Side-chain replacements in a minibinder against a DUF3168 protein

The target was a bacterial DUF3168 domain-containing protein.

Target sequence: MATLQQAIDEIQAVVGAVPGIRQAPTVPPEDLSFFPFAVAFVEAGEWIIGPPELMTGLHTVVIELHVARKDLPRDVTAAMRYAKAIPNAILDAHRKAEFTAFQTFERITYEFAALGWNDTATLGFRFRIERLKTQDAIT

Starting minibinder sequence: SNLSKAEKELYIKIVLKFIRRAKNTDDKKEKRIRIEGAEMLIEILAENGASPETIRDLLRKIQ

Nothing was measured in a lab; the structures and the effect of each replacement were all computational predictions.

1. The first mutant made the replacement E36K in binder helix 2, where the glutamate had rested against target A121. In this mutant, the predicted interaction with the target was strengthened. K36 kept the A121 contact, while binder K29 stopped packing against target D119. A positive charge may have suited the neighbourhood of that acidic residue, although no new salt bridge appeared. The mutant became the template, the best design so far and the basis for comparison.

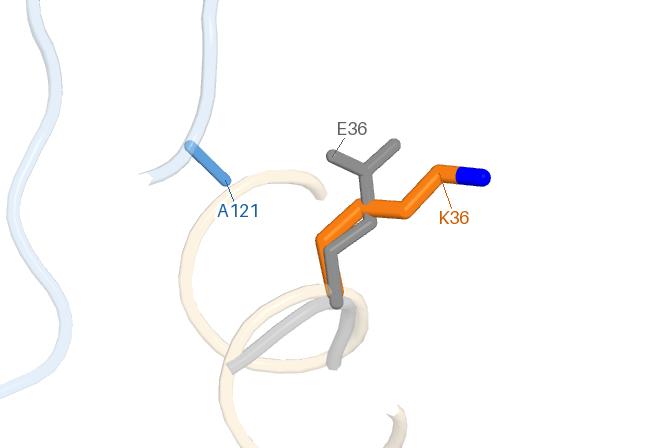
E36K beside target A121, with the old side chain in gray, the new one in orange and the target in blue. Throughout, dashed lines are the polar contacts of just the one model drawn; some don't hold up in repeat predictions, and the text doesn't count them.

2. I14R replaced a helix 1 isoleucine that lay against target F112. Computed against the template, the outcome was strongly negative for binding. The mutant could not be placed reliably on the target, so its contacts were unknown. A long, charged side chain probably did not fit beside the aromatic ring, and the template stayed as it was.

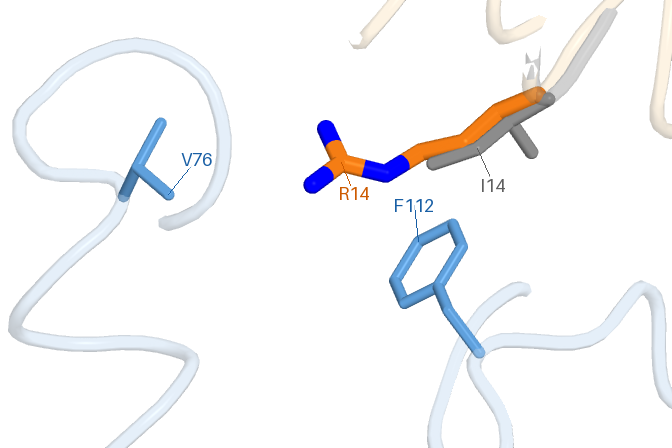
I14R laid onto the template's pose, with target V76 and F112.

3. I14N exchanged the same isoleucine, the neighbour of target F112, for asparagine. The replacement was predicted to stabilize the complex. N14 still touched F112, and binder K17 gained a hydrogen bond to that residue's backbone. A compact polar side chain may have let the lysine approach the target strand more easily. I14N was carried forward.

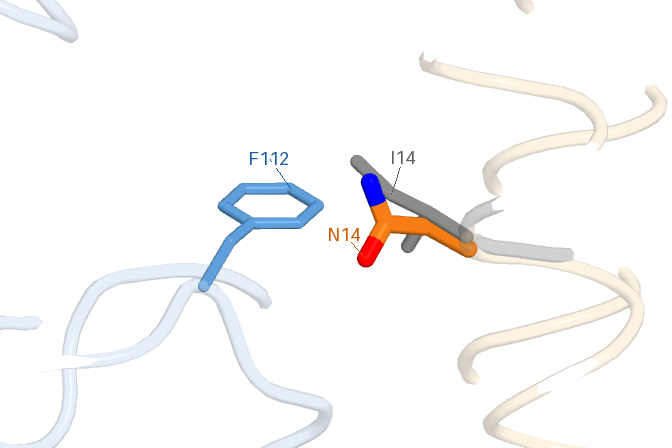
I14N next to target F112.

4. L10W and Y11F were made together in helix 1. L10 had no lasting target contact, whereas Y11 had hydrogen-bonded to the backbone of target L72. The double mutant was predicted to bind better. W10 reached target F112, and F11 lay against target V76. Added aromatic packing plausibly outweighed the loss of the tyrosine hydroxyl, but neither replacement could be credited alone. Both entered the template.

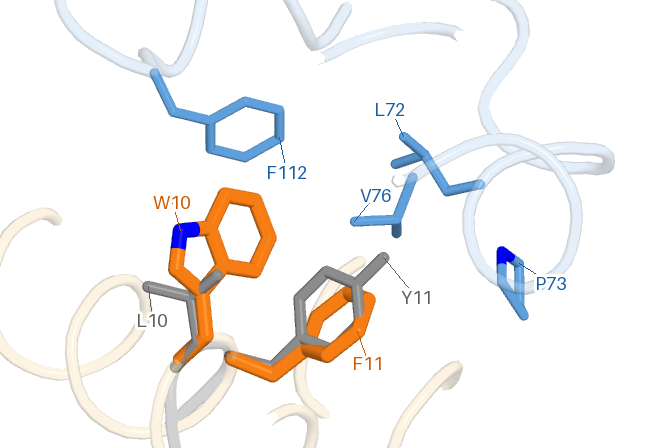
L10W and Y11F with target L72, P73, V76 and F112.

5. F18P replaced a helix 1 ring nestled among target F112, A113, A114 and L123. The model indicated a severely weakened interface and gave no dependable bound arrangement. Proline lacks both the broad surface of phenylalanine and the backbone NH that a helix uses for hydrogen bonding, so packing and helix shape may both have suffered. F18 was retained.

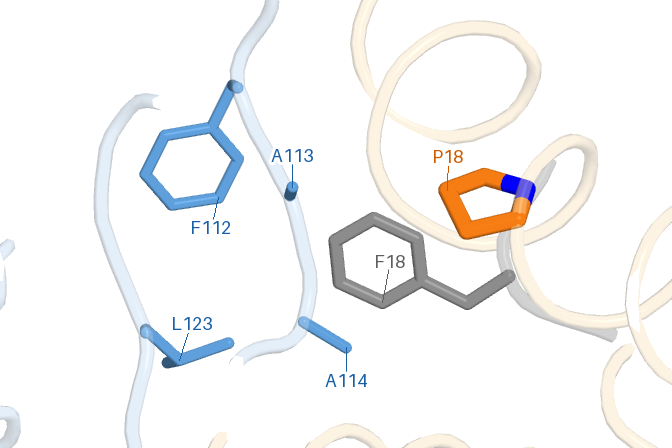
F18P superimposed on the template's pose, with target F112, A113, A114 and L123.

6. I12V shortened a helix 1 residue that had no regular contact with the target. In the prediction, it appeared to have little or no effect on binding. V12 also stayed out of the interface, which probably explained why losing one carbon mattered so little. The template kept I12.

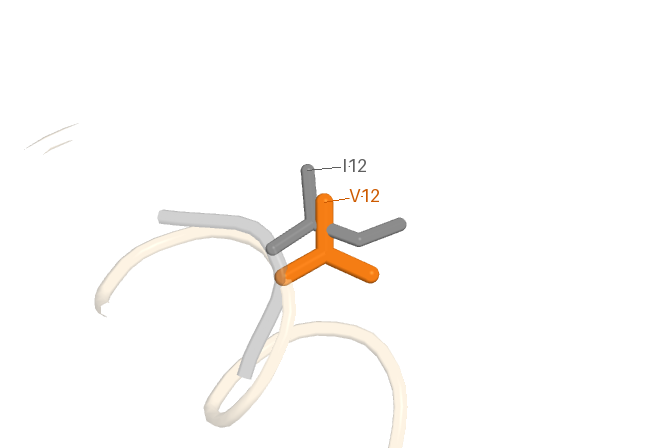
I12V, with no target residue near enough to be drawn.

7. R21N removed a helix 1 arginine that formed a salt bridge with target E111 but also sat near the positive charge of target R126. In this mutant, the modelled interaction was essentially preserved. N21 made no persistent target contact. Losing an attraction and a repulsion together may have left little net change. The replacement was not adopted.

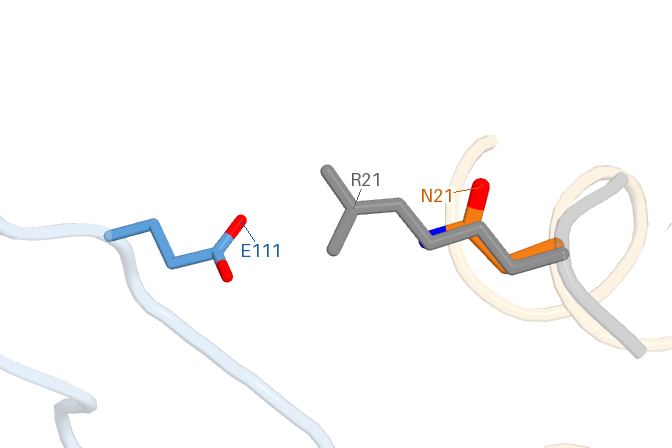
R21N with target E111.

8. N14F put an aromatic ring in place of the helix 1 asparagine touching target F112. Relative to the template, the computed outcome was strongly negative for binding. F14 contacted target V76 and F112, but the binder shifted. Binder L3 and F11 now met target P73, and binder E7 paired with target R74. Meanwhile, binder W10 left F112, and binder K17 lost both its salt bridge to target E111 and its backbone hydrogen bond. As with arginine, the side chain was probably too large for the site. N14 stayed.

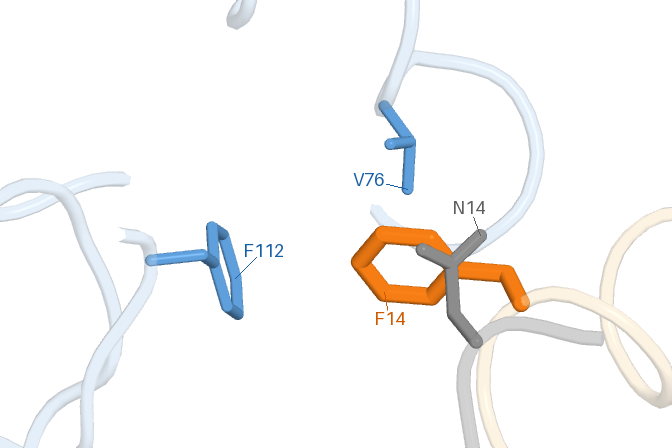
N14F with target V76 and F112, the earlier binder laid onto the mutant's pose.

9. R34E reversed the charge of a helix 2 residue that only grazed target A114. The predicted outcome was a more stable complex. E34 remained just as peripheral, while binder I33 gained contact with target A121. The contacts at position 34 did not explain the gain, which may have come from a small adjustment of the helix. R34E joined the template.

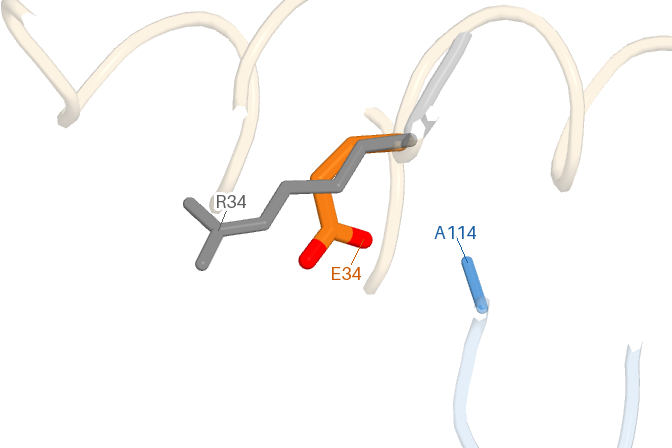
R34E near target A114.

10. W10E in helix 1 was combined with I33L in helix 2. W10 had leaned on target F112, and I33 on target A114, L115 and A121. The mutant was predicted to bind far worse. E10 had no stable partner on the target, and L33 kept A121 but traded its other contacts for target G116. Binder F11 and M40 lost target L72 and T122, respectively, while binder E7 gained target T77. Removing the indole, altering the branching at position 33, or both could have been responsible. Neither replacement was kept.

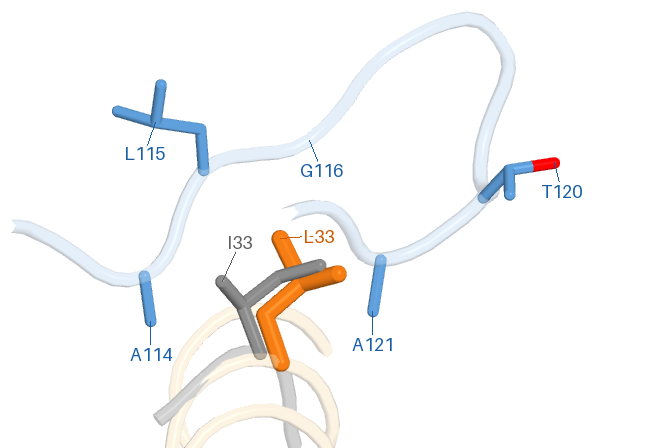
I33L with target A114, L115, G116, T120 and A121.

11. M40T shortened a helix 2 methionine that spanned target R69, A121, T122 and L123. According to the model, the interface remained about as strong. T40 reached only R69 and L123, while binder I33 lost A121 and binder L41 lost L123. The wider reach of methionine apparently added little. M40 remained in the template.

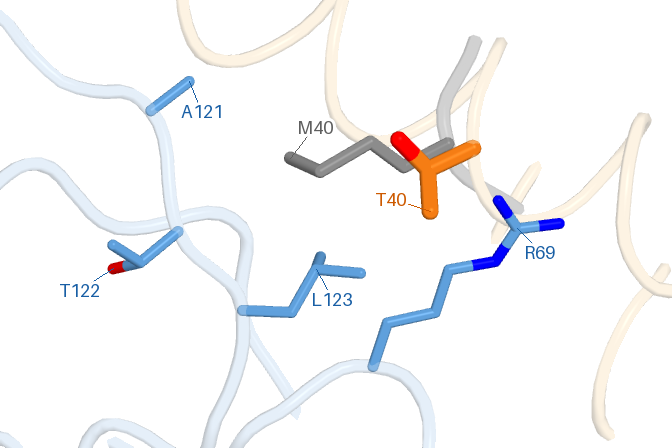
M40T with target R69, A121, T122 and L123.

12. E7G removed a helix 1 side chain that had hydrogen-bonded to target T77 in the starting design but had no consistent contact in the template. It appeared to improve predicted binding. G7 just brushed target R74 and D75, binder L3 gained R74, and binder W10 gained target P73 and D75. Binder F11 lost target L72, and binder M40 lost target R69 and A121. Although glycine usually costs helix stability, it may have let this end of the binder settle closer to the target loop, without an acid near D75. E7G was carried forward.

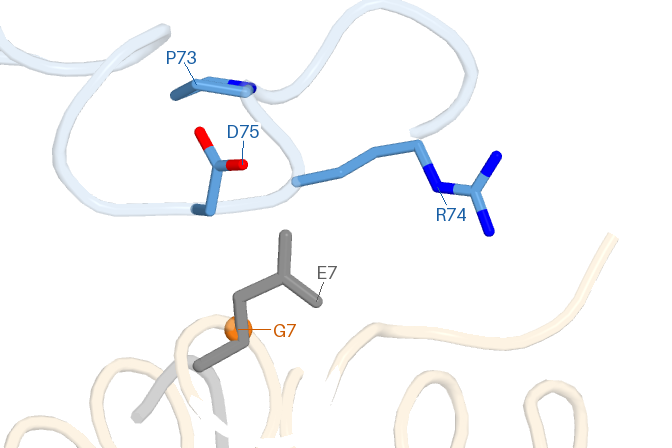
E7G beside target P73, R74 and D75.

13. L3Y enlarged a residue in the binder's N-terminal loop that rested on target R74. Compared with the template, the computed result was negative for binding. Y3 lay against target T77 instead, which binder F11 also reached. Binder W10 exchanged target P73, D75 and A79 for target M80, and binder M40 regained target R69. The larger ring may have drawn the binder away from a favorable seat on the loop. L3 was retained.

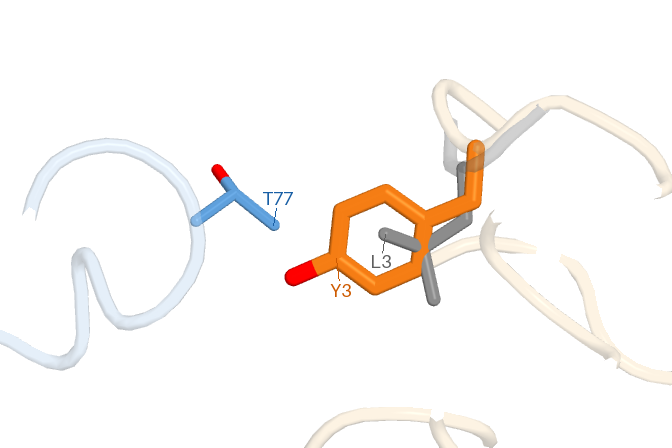
L3Y with target T77, the earlier binder overlaid on the mutant's pose.

14. F18W enlarged the helix 1 ring that sat among target F112, A113, A114 and L123. It was predicted to destabilize the complex greatly. W18 touched the same residues, but binder W10 lost target P73 and D75 while gaining target M80, and binder F11 lost target R74. Binder M40 regained target R69 and A121. The extra bulk probably disturbed packing farther along helix 1. Together with the proline mutant, this suggested a site closely matched to phenylalanine, which stayed.

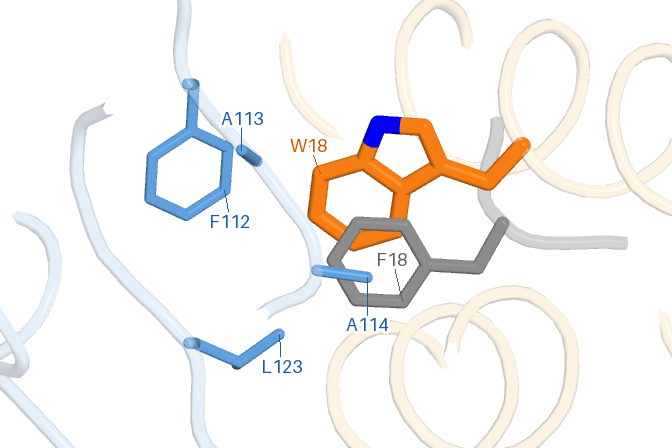
F18W with target F112, A113, A114 and L123.

15. K17F replaced the helix 1 lysine that formed a salt bridge with target E111 and a hydrogen bond to the backbone of target F112. The mutant was expected to bind much more weakly. F17 found no lasting contact, and binder I33 lost target A121. A phenyl ring could supply neither polar interaction, which was the likely cause. The template kept K17.

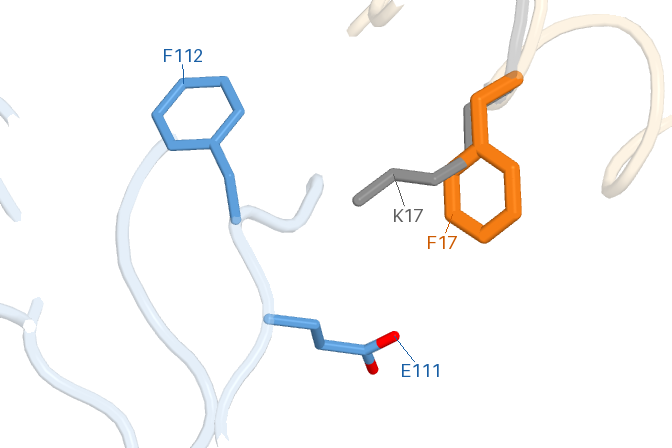
K17F with target E111 and F112.

16. N2D and L3W were made together in the N-terminal loop, where N2 had no regular target partner and L3 touched target R74. The model indicated a weaker interface. D2 remained unengaged and W3 still touched R74, so the contacts offered no explanation. A penalty for bulky rings at position 3 would fit the tyrosine mutant too, but the added charge could not be excluded. Both were set aside.

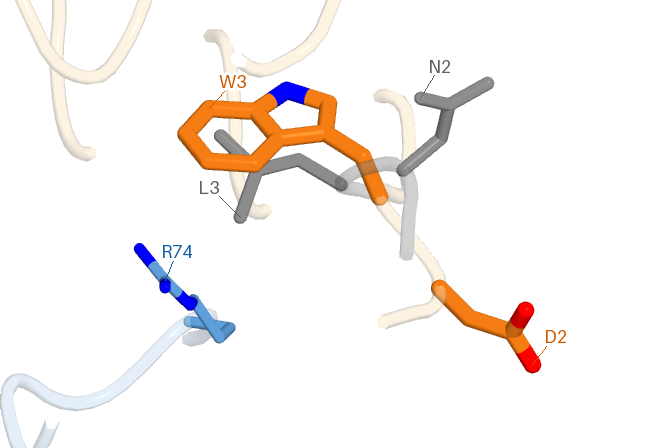
N2D and L3W with target R74.

17. D57E lengthened an acidic residue in helix 3 that had no sustained contact with the target. It appeared to leave computed binding about the same. E57 likewise stayed clear, and a conservative change outside the interface presumably had little to act on. It was not adopted.

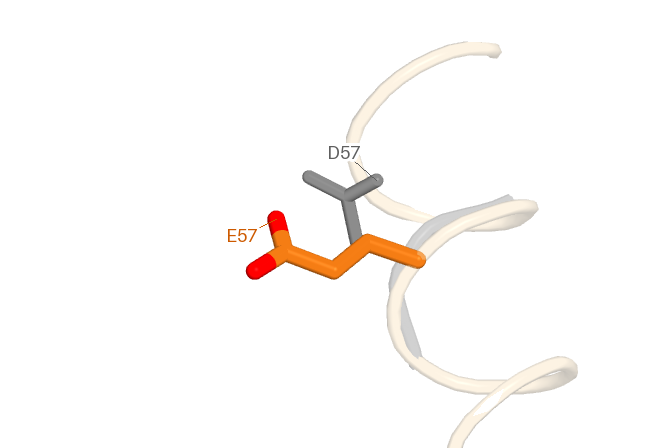
D57E, with no target residue within drawing distance.

18. R32H replaced a helix 2 arginine that hydrogen-bonded to the backbone of target D119. In this mutant, the predicted interaction was roughly preserved. H32 made no enduring target contact, while binder M40 regained target A121. The hydrogen bond either contributed little or was offset by that packing. The template kept R32.

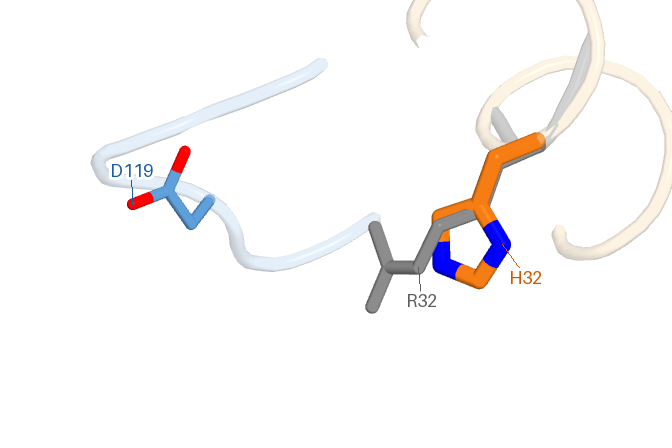
R32H near target D119.

The best design overall was mutant 12, which carried E7G, L10W, Y11F, I14N, R34E and E36K. It was predicted to bind far better than the starting design, and its interface was modelled with confidence.

Final minibinder sequence: SNLSKAGKEWFIKNVLKFIRRAKNTDDKKEKRIEIKGAEMLIEILAENGASPETIRDLLRKIQ

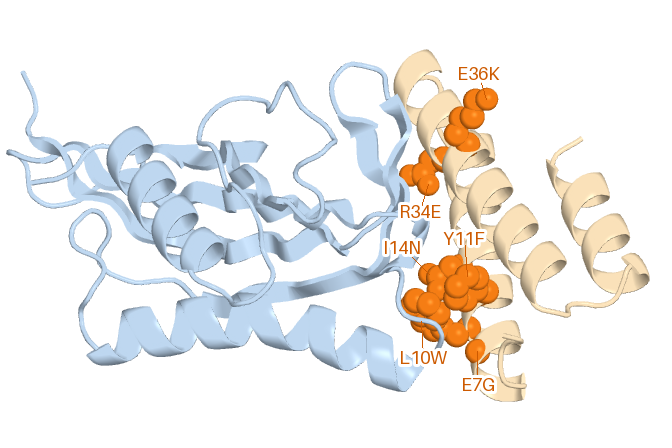
The final complex, with the target in pale blue, the binder in pale orange and the side chains that differed from the start as orange spheres.

The predictions favored a close fit of binder helix 1 against the target strand around E111 and F112. The clearest preferences were phenylalanine at binder position 18, covering target F112 to A114 and L123; lysine at 17, engaging target E111 and the F112 backbone; and a compact residue at 14, where asparagine did best. Toward the target's P73 to D75 loop, they favored glycine at 7 and leucine at 3. Binder W10 linked that loop to target V76, A79 and F112, with binder F11 on target R74, although neither aromatic was tested alone.

On helix 2, the predictions favored glutamate at 34 and lysine at 36. Binder I33 and L41 supplied hydrophobic packing, and binder E43 and E47 formed salt bridges with target R69, but their individual contributions were not isolated. Binder positions 12, 21, 32, 40 and 57 each tolerated the one replacement tried.

The predictions disfavored large side chains at binder position 14, proline or tryptophan at 18, phenylalanine at 17, W10E combined with I33L, and tyrosine, possibly also tryptophan, at 3. Added bulk repeatedly disturbed modelled contacts elsewhere on helix 1, even when the new side chain itself touched the target.